Mutating a nanobody against a polyhydroxyalkanoic acid system protein

The target was a polyhydroxyalkanoic acid system protein from Candidatus Accumulibacter, or possibly one domain of it. The site took in an N-terminal strand, a largely hydrophobic hairpin, the end of a helix and the arginine- and glycine-rich tail beyond it.

Target sequence: MPQFAMTLALPEFVRQLQPLLAGWVVTPLADGWQLQQAGRGVEIRCQPLPMLQMGALALARLQVTVAFSGGSAEQHAAFMNDFQRHFRRGGG

Starting binder, a 116-residue nanobody: QVQLQESGGGLVQAGGSLRLSCVASGRTDSIDGNVWFRQAPGKERKFVAAIHRGRTSYAESVKGRFTISRDNAKNTVHLQMNSLKPEDTAVYYCHSIDDFDDTEYWGKGTQVTVSS

Folding the sequences together gives this model.
Amino acid sequence: MPQFAMTLALPEFVRQLQPLLAGWVVTPLADGWQLQQAGRGVEIRCQPLPMLQMGALALARLQVTVAFSGGSAEQHAAFMNDFQRHFRRGGG
Amino acid sequence: QVQLQESGGGLVQAGGSLRLSCVASGRTDSIDGNVWFRQAPGKERKFVAAIHRGRTSYAESVKGRFTISRDNAKNTVHLQMNSLKPEDTAVYYCHSIDDFDDTEYWGKGTQVTVSS
Repeated sequence: MPQFAMTLALPEFVRQLQPLLAGWVVTPLADGWQLQQAGRGVEIRCQPLPMLQMGALALARLQVTVAFSGGSAEQHAAFMNDFQRHFRRGGG
Repeated sequence: QVQLQESGGGLVQAGGSLRLSCVASGRTDSIDGNVWFRQAPGKERKFVAAIHRGRTSYAESVKGRFTISRDNAKNTVHLQMNSLKPEDTAVYYCHSIDDFDDTEYWGKGTQVTVSS
């Protein structure tokens, strides 16, 4: 089950998530979303973590988990590749 | 997967200046923040300055004398150190955290020696 400790505020995560939801039937959860297509599902959970301190800078953090139900290994990898591409920024 | 390399250290007289650089290479696509730490002999590693997406922070002991900046095109972070004092003598370390998965990276350090 993929999981990540992201340095990202929850409202921004929700905003960036929206394009990934295209083509899925989405059911809200208490701490995430259930995405469904024919024969497969993706559960995305998102929970706050303690802030990352860099001196006086306090940066919001999230524990994000992605769980698959049904689907092939290739479909799981394709989703994760799209997820990572969407939430990773190009390096400088 | 990411390597950090510091440069720009050396010997300088009190009141002088040095400019440290930290170049990141490898998979840097989620490296948006950098921190400088320093460690004097027999002491703990201490925070000096941080930058994350244009926001900066400084230890009180270096405020007004040190400036951190980032050149995103070159994946390079600089620490401009002015009005140096003997108490600034330390090994200076570059540190980064991947914003996507919290992986930490450290450079090997560069020695700064300020003589009176």

Numbering runs sequentially along each chain, not by an antibody scheme. No affinities were measured: all the structures and outcomes here are predictions. Each mutant was made from, and compared with, the best design so far, called the incumbent.

1. So here's the deal with S57T/D102A: it was predicted to bind worse than the starting design. In CDR2, S57 had hydrogen-bonded to the backbone of target A56 and packed against A56 and L57. In CDR3, D102 had rested on target A5 and formed a salt bridge with R61. The mutant had no reliable pose. Alanine cannot make that bridge, and threonine's methyl may have crowded the hairpin, but neither mutation could be singled out.

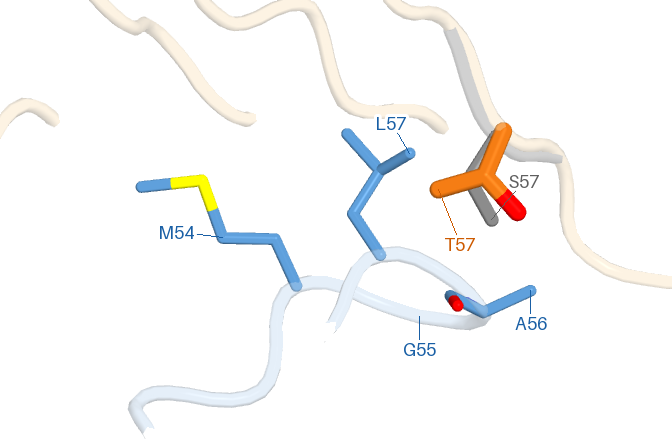
S57T overlaid on the earlier pose near target M54, G55, A56 and L57, with the old side chain gray, the new one orange and target residues blue. The close-ups each come from a single predicted structure, whose polar contacts are dashed; the discussion ignores those that don't recur across predictions.

2. It would seem that R53Y/D98S left predicted affinity far lower. R53 in CDR2 had sat near the like charge of target R89, while D98 in CDR3 had paired with target R88. No dependable pose emerged. Losing the acid plausibly outweighed any relief from repulsion, though tyrosine's bulk could also have mattered.

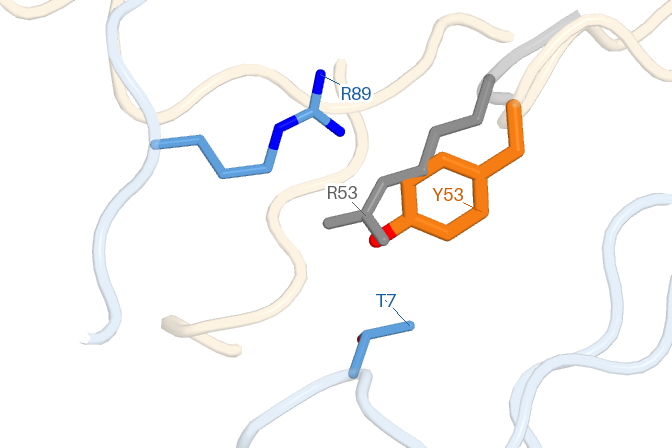
R53Y overlaid on the earlier pose, with target T7 and R89.

3. In the presence of V35M, modelled binding appeared essentially unaffected. This CDR1 position packed against target M54 as either valine or methionine, so the longer hydrophobic side chain apparently fitted without adding anything. The incumbent kept valine.

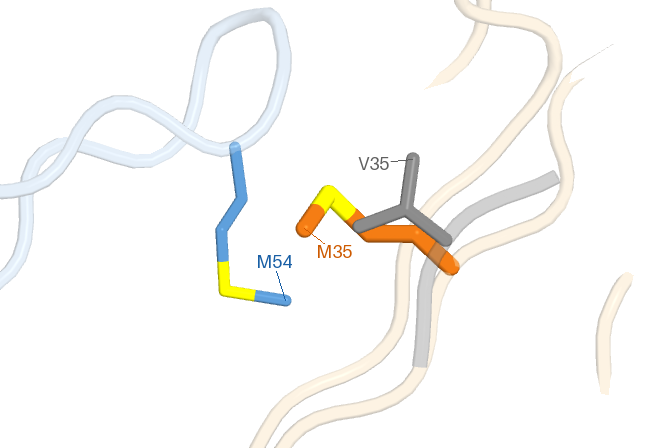
V35M beside target M54.

4. Computationally, the binder carrying R55L/S57N bound much less favorably than the incumbent. Both CDR2 residues had lain against target L57, with S57 also bonding to the backbone of A56. Leucine might seem a natural partner for leucine, but the mutant could not be placed with confidence, so the contacts did not show which mutation hurt.

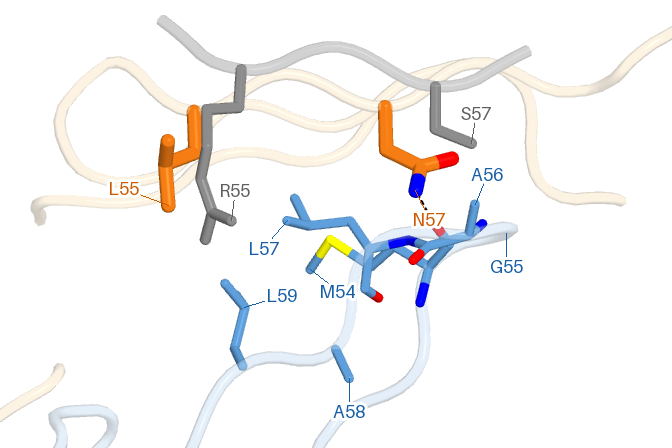
R55L/S57N along the target hairpin from M54 to L59.

5. Here R27L/D99P sharply lowered predicted binding. R27 in CDR1 had been close to the like-charged target R88, and D99 in CDR3 had packed on target T7 and shared a backbone hydrogen bond with it. The new pose was uncertain. Proline lacks an amide hydrogen and restricts the backbone, making it a reasonable suspect, although R27L was never tested alone.

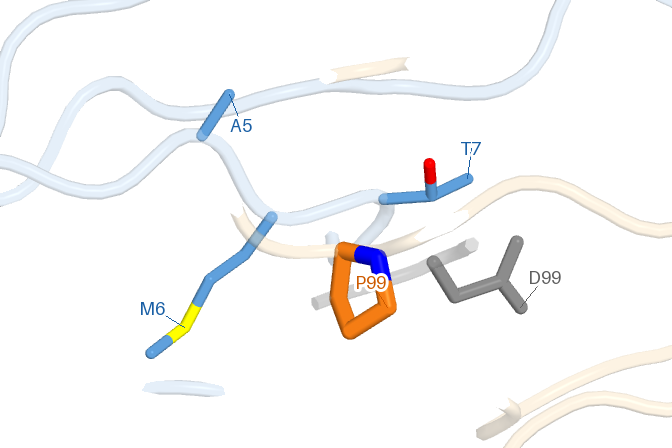
D99P next to target A5, M6 and T7.

6. As a variant of the incumbent, S57D/D99Q was predicted to be a far weaker binder. It replaced the serine at target A56 and L57 and the aspartate at target T7, and gave no trustworthy pose. Glutamine can still make backbone hydrogen bonds, whereas a new charge beside a hydrophobic hairpin could be costly. Every replacement of S57 had fared poorly, hinting at a preference for serine, but each came with a second mutation.

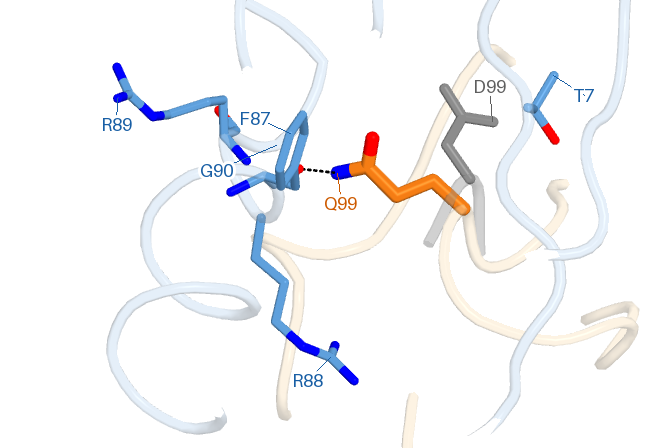
D99Q with target T7, F87, R88, R89 and G90.

7. So here's the deal with S30R: its computed binding was worse. S30 in CDR1 had hydrogen-bonded to target R88. The mutant's placement was unreliable, but swapping a small hydrogen-bonding group for a long cation next to a target arginine probably introduced repulsion.

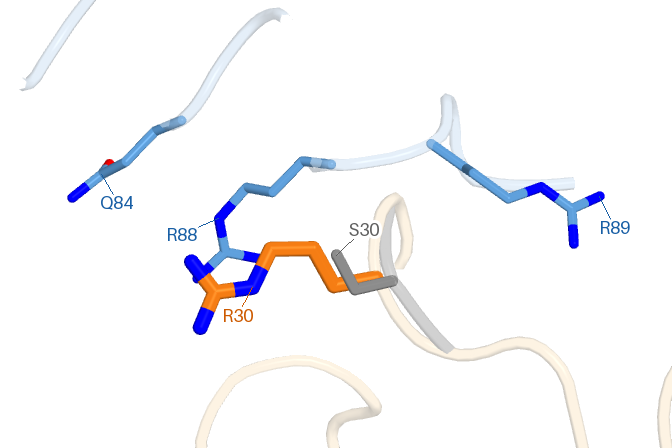
S30R overlaid on the earlier pose, near target Q84, R88 and R89.

8. It would seem that D29F left predicted affinity lower. D29 in CDR1 had packed against target R88 and G90, formed a salt bridge with R88 and bonded backbone to backbone with R89. With no convincing pose to inspect, my inference was that an uncharged ring suited this basic, polar stretch less well than an acid.

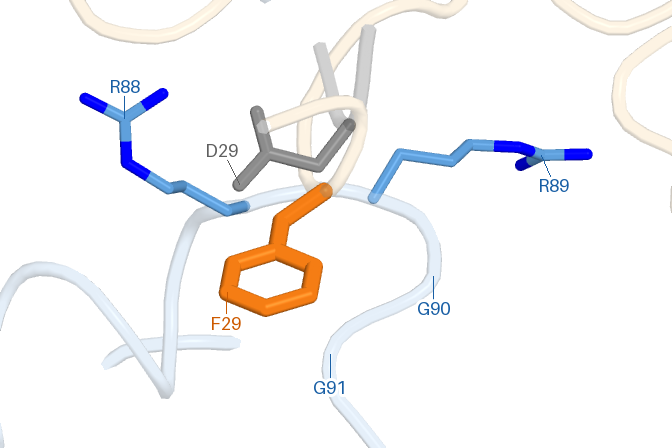
D29F beside the target tail from R88 to G91.

9. In the presence of D99H, modelled binding appeared enhanced. Histidine kept the backbone bond to target T7, though not the packing, and added hydrogen bonds to the backbone of target F87 and G91 while resting on G91. Its ring can donate hydrogen bonds, which aspartate normally cannot, and probably helped tie the strand and tail together. Elsewhere, binder S30 gained packing on target R88 and binder I97 shifted from target L52 to L59, while binder D98 lost its salt bridge and S57 some packing. This became the incumbent.

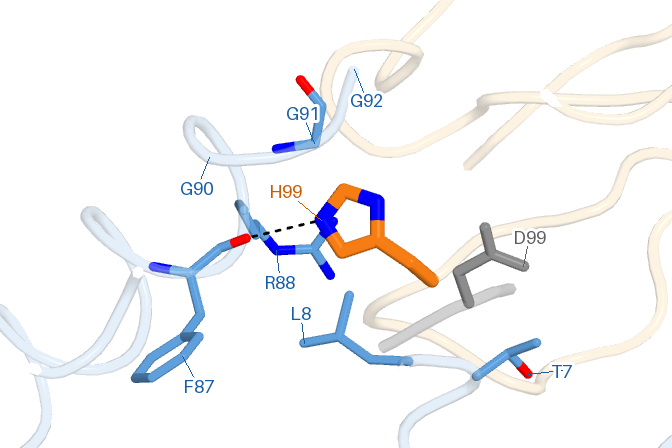
D99H among target T7, L8, F87, R88 and G90 to G92.

10. Computationally, the binder carrying G33L/I97R bound favorably compared with the incumbent. G33 in CDR1 had made no lasting contact, but leucine reached target L59. In CDR3, position 97 moved from target L59 to L52, despite bringing a positive charge near target R61. Binder F37 also met target M54, and binder D98 and D101 gained salt bridges to target R88 as D29 lost its own. Fuller coverage of the hydrophobic hairpin may explain the gain, though neither mutation was isolated. Both were carried forward.

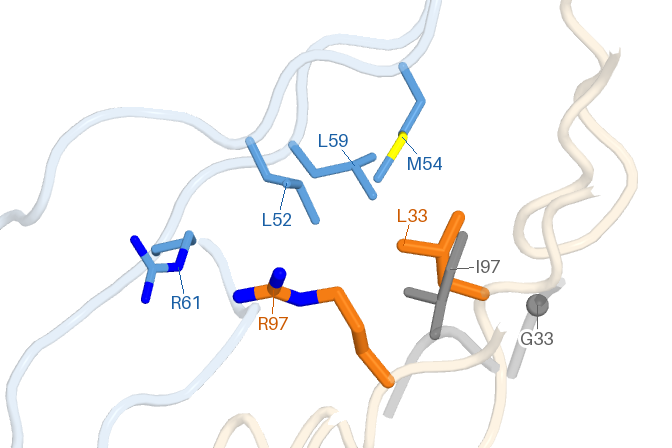
G33L/I97R with target L52, M54, L59 and R61, the old binder overlaid on the new pose.

11. Here S30R/R55K greatly lowered predicted binding. Position 30 gave up its hydrogen bond and packing with target R88 and only brushed the helix end, while K55 scarcely reached target L57. Binder D98 and F100 also lost contact with target R88, and gains at binder D29 and D32 did not compensate. This fitted the earlier S30R result, although lysine may have added to the damage.

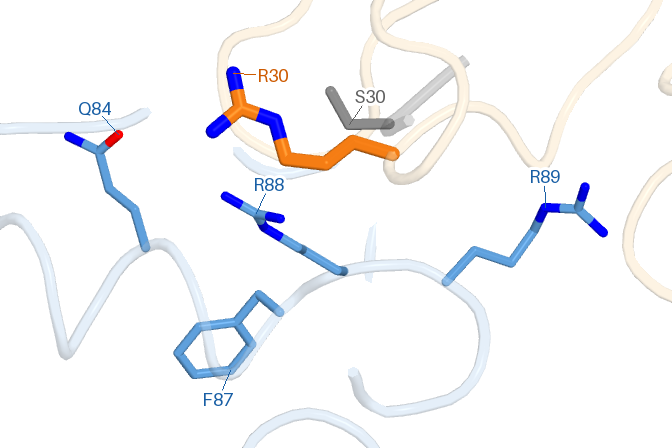
S30R near target Q84, F87, R88 and R89.

12. As a variant of the incumbent, F100L was a weaker binder in the prediction. F100 in CDR3 had nestled between strand and helix, touching target F4, M6, F83, Q84, F87 and R88. Leucine retained just M6 and F87, adding a backbone bond to target A5, and binder D101 lost its salt bridge. The smaller side chain seemingly underfilled this aromatic-lined pocket.

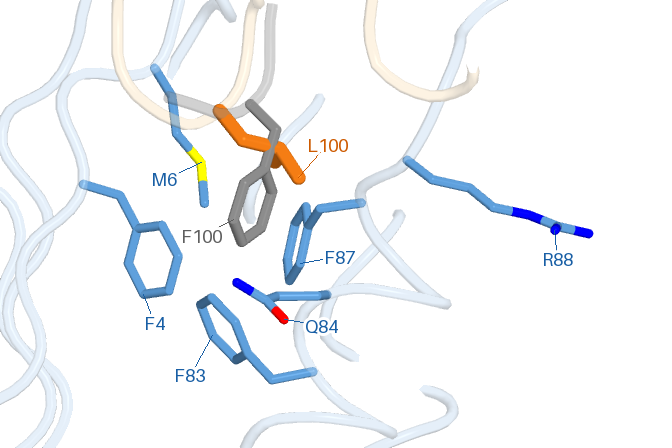
F100L among target F4, M6, F83, Q84, F87 and R88.

13. So here's the deal with F100Q: it was predicted to bind far worse. Glutamine hydrogen-bonded to the backbone of target Q84 and F87 and packed on F87 and R88, but left F4, M6 and F83 behind. Binder D98 and D101 both lost their bridges to target R88. Polar bonds appeared a poor trade for hydrophobic burial, consistent with leucine's milder penalty.

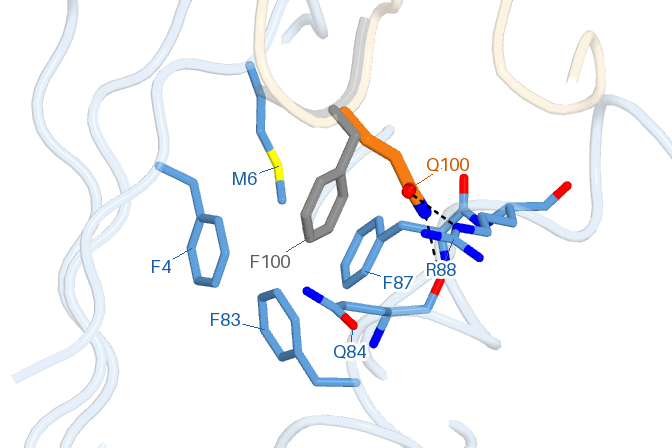
F100Q with target F4, M6, F83, Q84, F87 and R88.

14. It would seem that S30G/D101L left computed affinity much lower. S30 had hydrogen-bonded to target R88, and D101 in CDR3 had formed a salt bridge with it. Their replacements merely grazed that arginine, and new packing by binder D29, L33 and H99 did not make up the difference. Stripping polar partners from target R88 was the likely cause, with each mutation's share unknown.

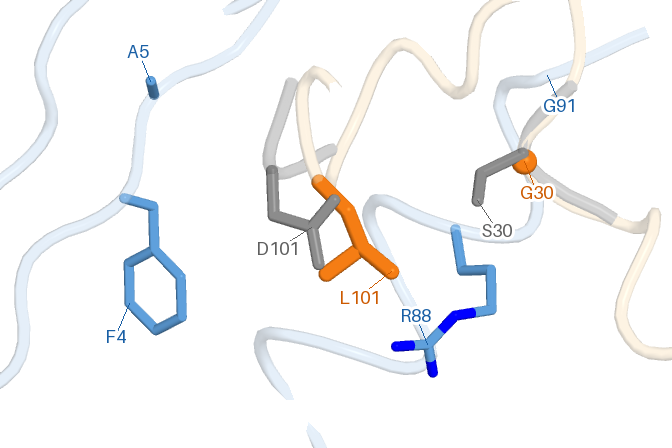
S30G/D101L with target F4, A5, R88 and G91.

15. In the presence of S30E/F100L, modelled binding appeared diminished. E30 exchanged serine's hydrogen bond for a salt bridge to target R88. L100 touched target F4, M6 and R88 and bonded to the backbone of A5, but missed F83, Q84 and F87. Binder D101 and R53 lost salt bridges, and D102 a backbone bond. Since F100L had already fared worse alone, this showed only that glutamate did not rescue it.

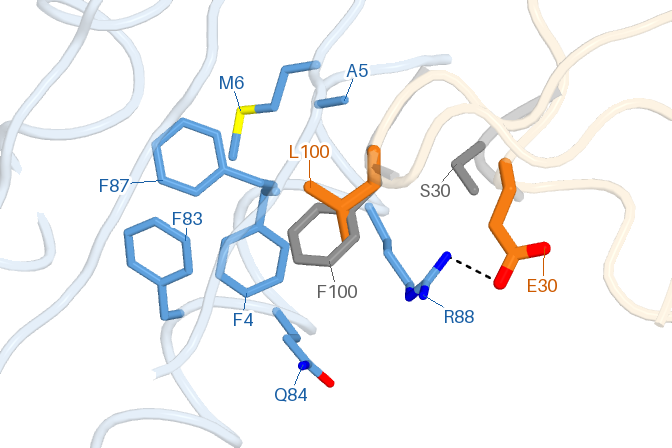
S30E/F100L with target F4, A5, M6, F83, Q84, F87 and R88.

16. Computationally, the binder carrying R53L bound comparably to the incumbent. By this stage R53 had formed a salt bridge with target E12 and packed on G91, whereas leucine held no consistent contact. Binder L33 also took over from F37 against target M54. The arginine's contacts apparently contributed little on balance, and the incumbent stayed.

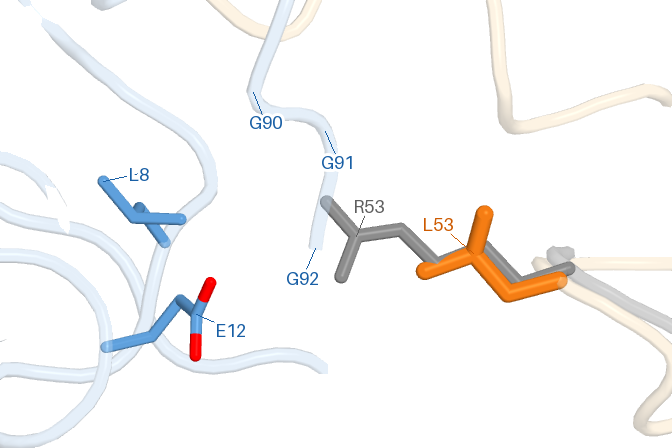
R53L with target L8, E12 and G90 to G92.

17. Here D29E/D32S raised predicted binding. In the incumbent's CDR1, D29 had only skimmed target R88 and R89, and D32 had no stable partner. E29 packed on target R88 and made a backbone bond to G91, while S32 settled against G91. Binder I31 and framework R70 engaged target G92, and binder H99 bonded to the backbone of target R89, although binder R53 lost its bridge to target E12. The longer acid and smaller neighbor may together have let the tail lie closer. Both were kept.

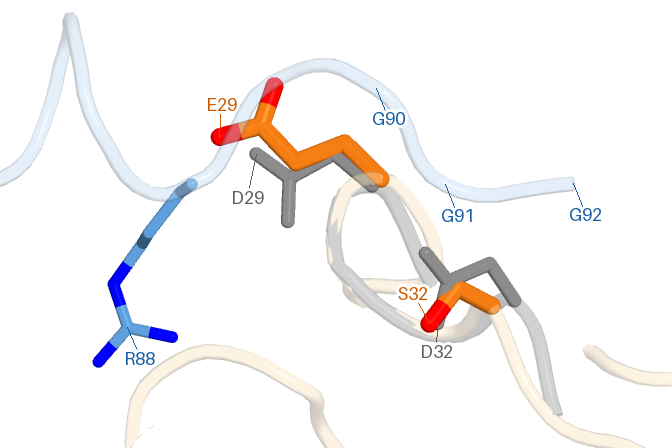
D29E/D32S with target R88, G90, G91 and G92.

The best design overall was that last mutant, carrying D29E/D32S/G33L/I97R/D99H. It was predicted to bind far better than the start, with a confidently modelled interface.

Final sequence: QVQLQESGGGLVQAGGSLRLSCVASGRTESISLNVWFRQAPGKERKFVAAIHRGRTSYAESVKGRFTISRDNAKNTVHLQMNSLKPEDTAVYYCHSRDHFDDTEYWGKGTQVTVSS

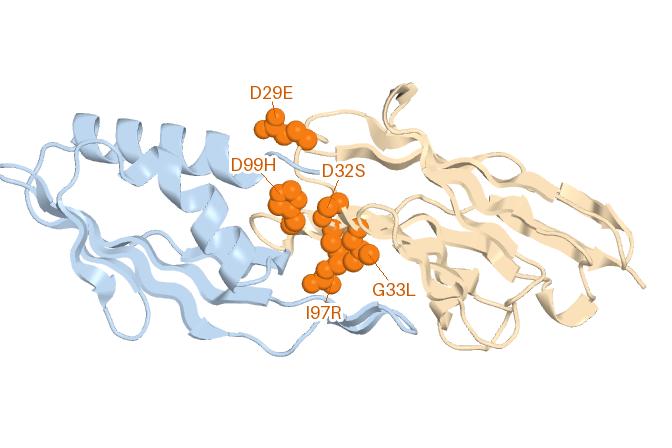
The whole final complex, with the target pale blue, the binder pale orange and side chains that differ from the start as orange spheres.

For this target, the predictions favored an aromatic anchor at binder position 100, in the pocket around target F4, M6, F83 and F87. They favored acidic or small polar partners for target R88, supplied by binder E29, S30, D98 and D101. Along the target's strand and tail, they favored backbone hydrogen bonding, with histidine at 99 and, as a pair with E29, serine at 32. The hairpin around target M54 and L59 suited hydrophobic cover from binder L33, V35, F37 and F47, with L33 supported only alongside R97.

Positions 35 and 53 tolerated methionine and leucine, respectively. The clearest things to avoid were a smaller or polar residue at 100, arginine at 30 and phenylalanine at 29. On the less certain evidence of paired mutations, the predictions also favored keeping S57 and the acids at 98, 101 and 102, and leaving proline out of position 99.